Engineer: The target is a putative beta-lactamase-inhibitor-like, PepSY-like domain protein from Saprospirales: MKYLMLITMLSFGILSTSCAQNQKAAPAAVQAAFKAKFPTVQKAKWDLEEEGEWEAEFKSGGKEMSANFKTDGTWMEMETKLEESNLPQAVKDAIAAQFAGYKAEEAALVETPAQPAAYEVELEKGDTTVEALFNADGTLLKQKTEKEDDDDGKGKGSDDKE

The starting design is a 93-residue minibinder: MSLKEEYEEFYEEFLARAKKLEASGFSADGFQEFKMLVNRLEVELQELRNKSDGDEEAREFYDEMIAKVQKFQPNPDDLKELIEAAKEVKELL

Predicted structure:
Amino acid sequence: MKYLMLITMLSFGILSTSCAQNQKAAPAAVQAAFKAKFPTVQKAKWDLEEEGEWEAEFKSGGKEMSANFKTDGTWMEMETKLEESNLPQAVKDAIAAQFAGYKAEEAALVETPAQPAAYEVELEKGDTTVEALFNADGTLLKQKTEKEDDDDGKGKGSDDKE
Amino acid sequence: MSLKEEYEEFYEEFLARAKKLEASGFSADGFQEFKMLVNRLEVELQELRNKSDGDEEAREFYDEMIAKVQKFQPNPDDLKELIEAAKEVKELL
């Protein structure tokens, strides 16, 4: 029950310093898998994630994309950055119905072997951030809610007197 | 790159992958690979629809195309319909 998948899905370019030190070409198996999956893509920026996972960042058809592979070439995940206005209407309707008052800040189409298409949306309202994953038909699949630290460090607001 | 050029680049890959899906006999692996292009077609159509603000005829056209994409199942008849839809969009641009 780790939330690693949602965090990983939204961390375009957010990576530990290990990415900077791994400017090497990706392994042959990874490059072959990438070429098979994206045969028309000419250039990709490769970064080594932790624990033998390689990420390609590239553009295709004018869209910013990333794809992740294990060192042996096994495909793990692909993301396509979207403007929130370009989400499927059913997803936009579901946001309006279930997250009234939240503002969509980032959106992506996420595809994995286990989840062939889902829309990941970062929703914000005040100090609260929700990372929500929807099916194309607007069904909410997962959500992760985080609040800013105004809850963490404040044990003592105005005092205990009433 | 213009909107038309971006769509045409996508369209060429879409057709190539559709042919691979047919050649695989609509295998599960072939469909998984093609599904990413189906998903991208919907993204492209949503963008084109949004850029047609104030043009009701164009928005209705893109809505019809989106409906075809959203109901797609991996069979020959649906694939033909989807290829025709993608082609109609290309010709409109």

How does it sit?

Analyst: Its first helix runs along target Ala36 to Thr40 and the Gly61–Gly62 loop. Its second faces target Lys63, Met78, Leu82, Asn86 and Glu111. All structures and outcomes here are computed, with nothing measured in a lab.

Engineer: Binder Asp29 has no steady contact, Gln32 grazes target Trp75 and Pro113, and Met36 rests against target Lys37, Phe38 and Met78. Does D29Q/Q32N/M36H improve binding?

Analyst: Yes, in the prediction, so it becomes the parent, the best design so far. His36 keeps target Met78, while Gln29 and Asn32 hold nothing steadily. Binder Glu6 gains a salt bridge to target Lys63, but no single substitution can take credit.

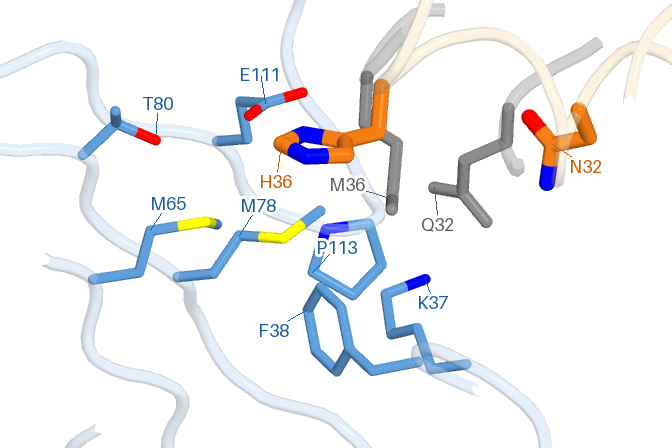
M36H and Q32N near target Lys37, Phe38 and Met78, with old side chains gray, new ones orange and target residues blue. The close-ups each come from a single predicted structure, whose polar contacts are dashed; a bond that most other predictions lack is treated as absent in the text.

Engineer: Binder Val43 touches target Leu82 and Leu109, and Glu47 pairs with target Lys63 and touches Asn86. How does binding shift with V43L/E47I?

Analyst: Downward, by prediction. The pose moves, Leu43 trades target Leu109 for Lys63, and Ile47 keeps only Asn86. Losing the salt bridge probably matters.

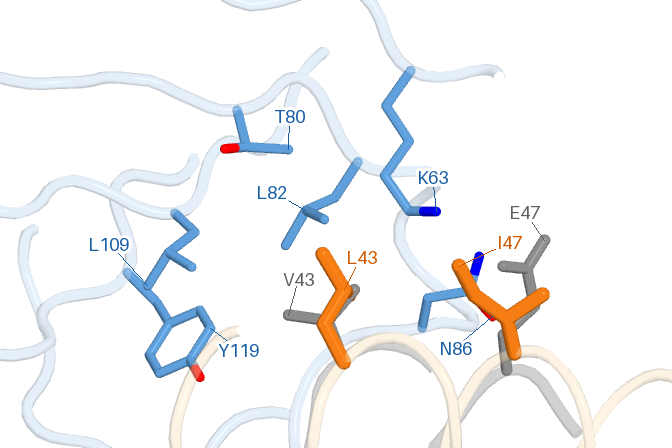
V43L and E47I near target Lys63, Leu82, Asn86 and Leu109.

Engineer: Binder Glu13 hydrogen-bonds to target Thr40, and Glu44 brushes target Gly61 and Lys63. Is E13S/E44Q neutral?

Analyst: No, it is predicted to be highly detrimental, with no reliable placement. Serine may be too short to reach target Thr40, though a charge also disappears at 44.

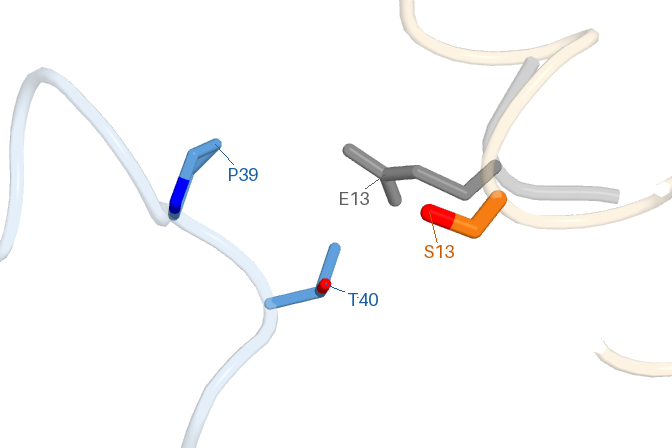
E13S overlaid on the parent's pose, beside target Pro39 and Thr40.

Engineer: Binder Met1 grazes target Gly62, Glu9 lies against target Gly61, and Glu13 holds target Thr40. Would M1K/E9F/E13L disrupt binding?

Analyst: Yes, predicted binding falls sharply and the docking becomes uncertain. Hydrophobic side chains cannot hydrogen-bond to these target loops, which may explain it.

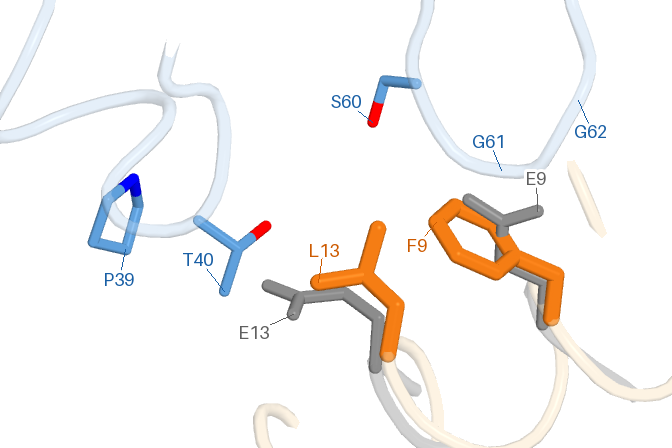
E9F and E13L near target Pro39, Thr40 and Gly61.

Engineer: M1T/E6Y/E13Q changes those same positions 1 and 13, plus binder Glu6, which touches target Gly62 and pairs with Lys63. Where does it land?

Analyst: Far below the parent in the prediction, without a trustworthy pose. Glutamine can still hydrogen-bond, so lost charge or tyrosine's bulk may be responsible.

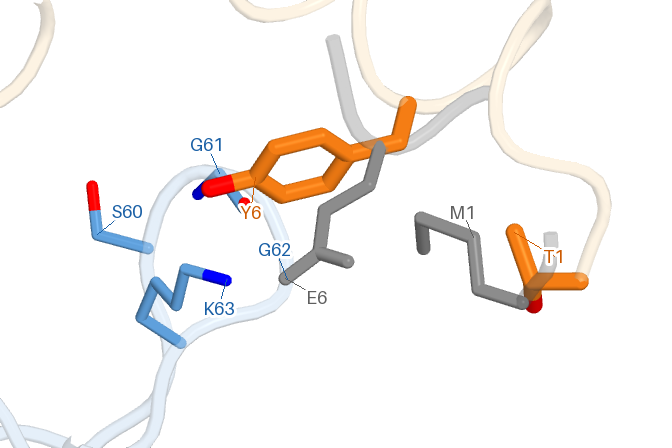
E6Y and M1T overlaid on the parent's pose, near target Gly61, Gly62 and Lys63.

Engineer: Binder Ala16 has no steady contact, Lys35 skims target Glu111, Pro113 and Gln115, and Glu42 skims target Pro88, Tyr119 and Ala136. Would A16I/K35H/E42L hurt the grip?

Analyst: No, the modelled grip improves greatly, making this the parent. Ile16 reaches target Pro39 and His35 meets target Pro116, while Leu42 has no steady partner. Covering those nonpolar proline rings plausibly helps.

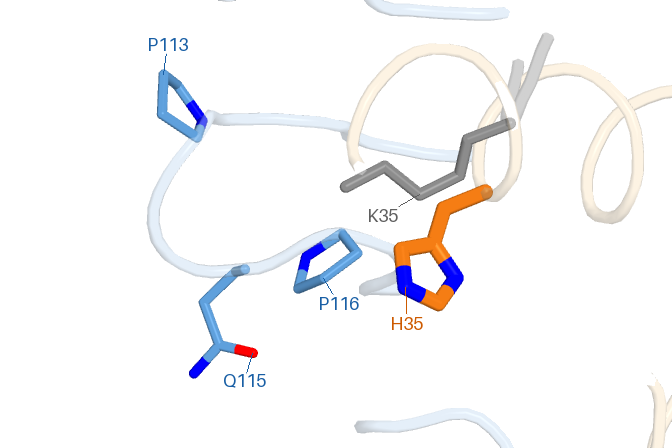
K35H beside target Pro113, Gln115 and Pro116.

Engineer: Binder Glu13 now lies along target Phe38 to Thr40, and Asn50 hydrogen-bonds to target Asn86 and the Ser85 backbone. Does E13K/N50S improve binding?

Analyst: No, predicted binding is much worse, and no dependable arrangement emerges. Lysine cannot accept hydrogen bonds as glutamate does, and serine shortens the reach at 50. Either could matter.

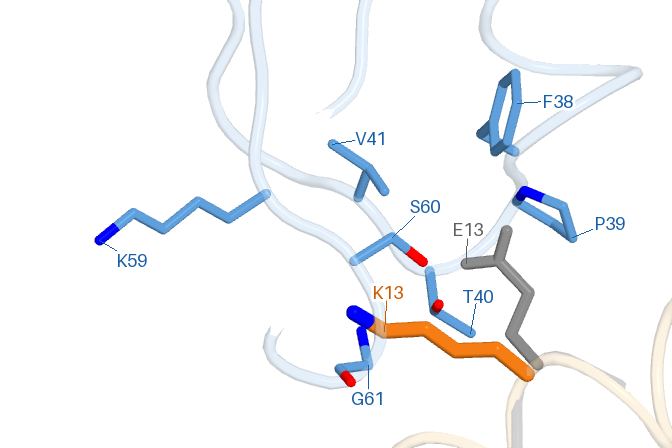
E13K overlaid on the parent's pose, near target Phe38, Pro39 and Thr40.

Engineer: Binder Glu9 contacts target Gly61, Glu13 holds target Thr40, and Glu33 brushes target Lys37. How does binding shift with E9D/E13S/E33R?

Analyst: Steeply downward in the prediction, with the placement unresolved. Shorter residues may miss the loops, and Arg33 could repel target Lys37. Losing Glu13 is a recurring suspect, though it never changes alone.

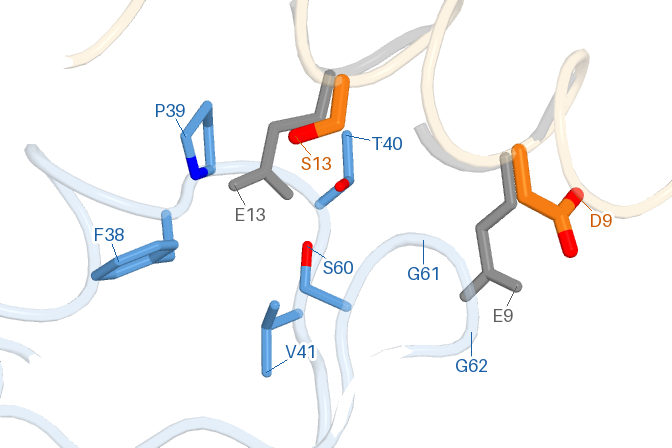
E13S and E9D overlaid on the parent's pose, near target Thr40 and Gly61.

Engineer: Binder Glu12 touches target Thr40, Lys20 grazes target Ala36, and Arg40 lightly meets the region around target Ser60 and Lys63. Is E12T/K20H/R40N neutral?

Analyst: No, the computed loss is large. Thr12 and His20 lose touch, Asn40 only skims target Glu111, and binder Arg17 leaves target Pro39. The first helix may lose support, though these light contacts hardly explain such a drop.

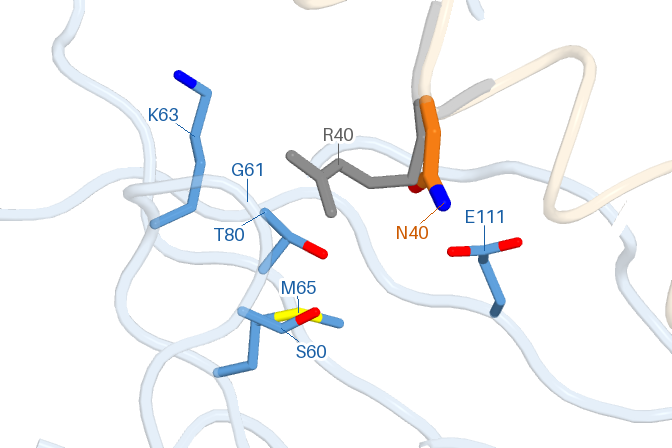
R40N near target Ser60, Lys63 and Glu111.

Engineer: Binder Arg17 touches target Lys37 and Pro39 and hydrogen-bonds to the Lys37 backbone, while Ala23 has no steady contact. Would R17M/A23K disrupt binding?

Analyst: No, it enhances predicted binding and becomes the parent. Met17 still touches both target residues, and Lys23 stays clear. Methionine likely keeps the packing while removing repulsion between neighboring positive charges.

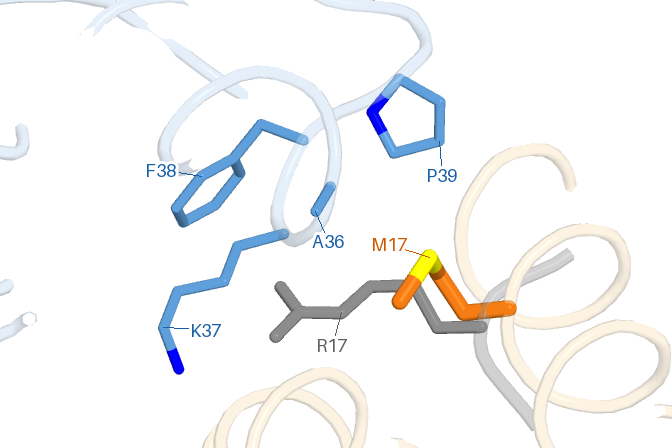
R17M beside target Lys37 and Pro39.

Engineer: Binder Met1 brushes target Gly61 and Gly62, Phe31 has no steady contact, and Val43 touches target Leu82. Where does M1Q/F31V/V43L land?

Analyst: About on par in the prediction, so the parent stays. Gln1 and Val31 make no lasting contact. Leu43 adds target Thr80 and Leu109, perhaps offset by binder Glu6 and Glu9 losing interactions with the glycine loop. Leucine seems tolerable, pointing toward E47I in the earlier decline.

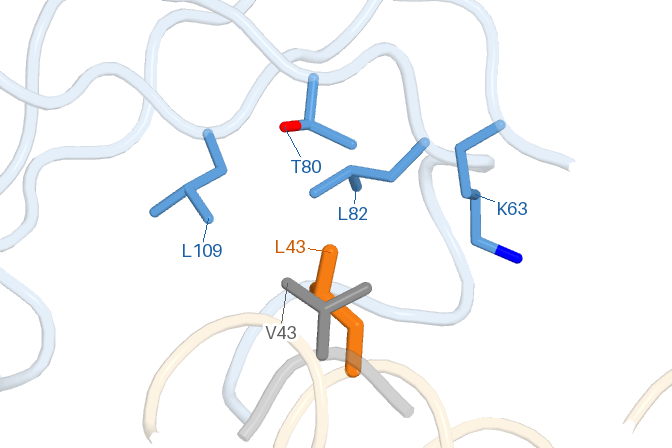
V43L near target Thr80, Leu82 and Leu109.

Engineer: Binder Glu9 hydrogen-bonds to the target's Gly61 backbone, and Glu44 skims target Gly61 and Lys63. His36 hydrogen-bonds to the target's Lys37 backbone and touches Phe38 and Met78. Would E9Q/H36M/E44W hurt the grip?

Analyst: Yes, the expected weakening is large. Gln9 only grazes the loop, and Met36 loses the hydrogen bond and target Phe38. Trp44 engages target Gly61 and Lys63, apparently without compensating.

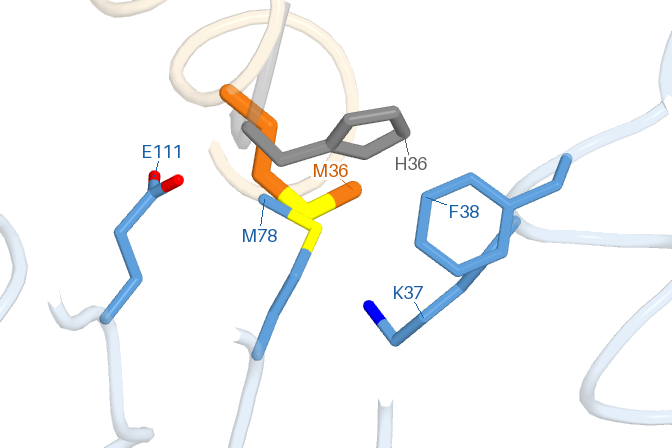
H36M near target Lys37, Phe38 and Met78.

Engineer: Binder Glu9 holds target Gly61, Asn32 has a backbone hydrogen bond to target Lys37, and Asn39 bonds to target Glu111 and the Pro116 backbone. Does E9A/N32D/N39Y improve binding?

Analyst: No, predicted binding is far worse. Ala9 and Asp32 lose their contacts. Tyr39 spreads across target Met65, Met78 and Leu109 and hydrogen-bonds to Thr80, but the pose moves. Its bulk may displace the binder.

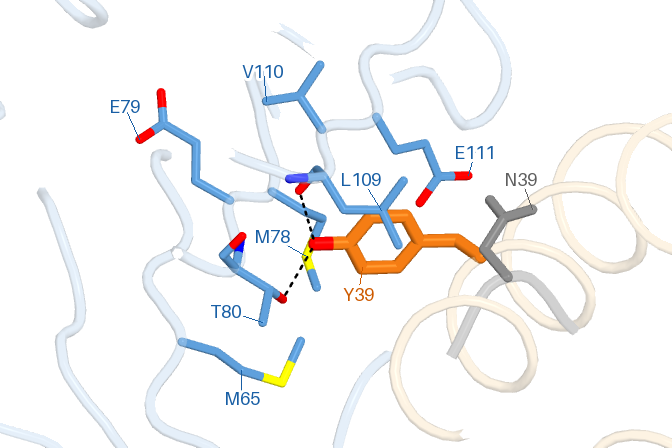
N39Y among target Met65, Met78, Thr80, Leu109 and Glu111.

Engineer: Binder Met17 touches target Lys37 and Pro39, Lys20 hydrogen-bonds to the target's Ala36 backbone, and His35 meets target Pro116. How does binding shift with M17Q/K20R/H35Q?

Analyst: Downward, as modelled. Arg20 and Gln35 preserve their contacts, but Gln17 swaps packing for a hydrogen bond to the target's Lys37 backbone. Binder Asn32 and His36 lose their bonds to that residue. Nonpolar coverage probably serves better at 17.

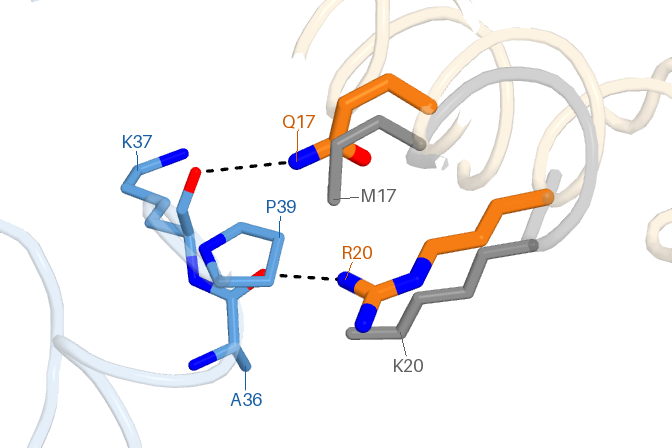
M17Q and K20R near target Ala36, Lys37 and Pro39.

Engineer: Binder Arg40 hydrogen-bonds to the target's Ser60 and Gly61 backbone, close to positively charged Lys63. Binder Asn50 bonds to target Ser85 and Asn86. Is R40S/N50E neutral?

Analyst: Yes, roughly neutral by prediction, so the parent stays. Ser40 loses contact, while Glu50 touches target Ser85 and pairs with Lys92. That salt bridge and reduced repulsion may balance the lost hydrogen bonds.

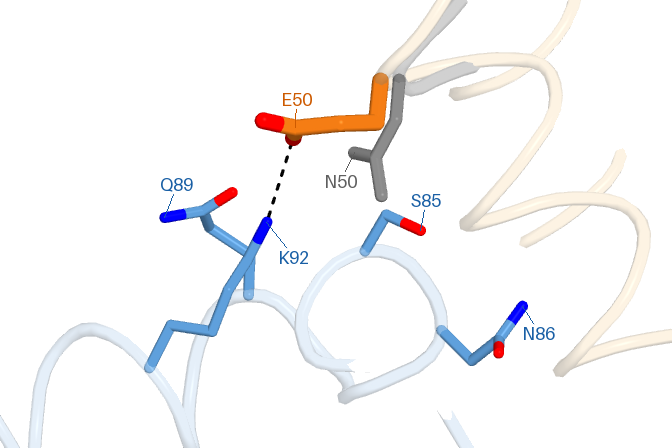
N50E near target Ser85, Asn86 and Lys92.

Engineer: Which design is best overall?

Analyst: The one combining D29Q/Q32N/M36H, A16I/K35H/E42L and R17M/A23K. Its modelled interface is confident, and its predicted binding is far better than the start's: MSLKEEYEEFYEEFLIMAKKLEKSGFSAQGFNEFHHLVNRLLVELQELRNKSDGDEEAREFYDEMIAKVQKFQPNPDDLKELIEAAKEVKELL

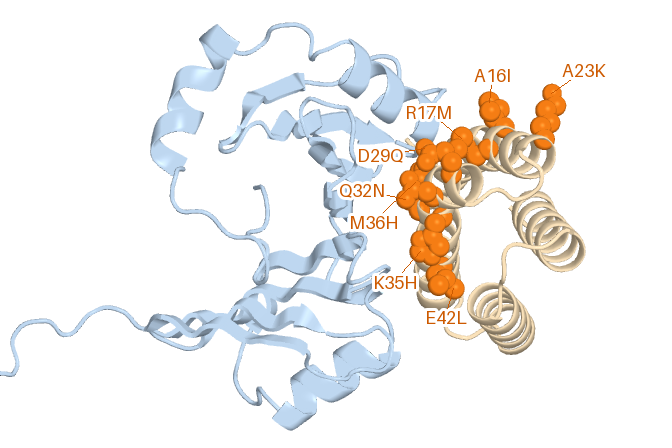
The final complex, with the target pale blue, the binder pale orange and side chains that differ from the start as orange spheres.

Engineer: What does this target want from a binder?

Analyst: The predictions favor glutamates at binder positions 9 and 13, hydrogen-bonding to target Gly61 and Thr40, and at 47, pairing with target Lys63. They favor hydrophobic side chains at 16 and 17 over target Pro39, histidine at 35 against target Pro116, and histidine at 36 beside target Lys37 and Met78. Position 39 seems to suit a compact polar residue facing target Glu111, and 43 takes valine or leucine against target Leu82. Positions 40 and 50 look more flexible.

They argue against replacing Glu9 or Glu13, putting positive charge at 17, or adding bulk at 39. Since substitutions come in groups, each preference remains an inference.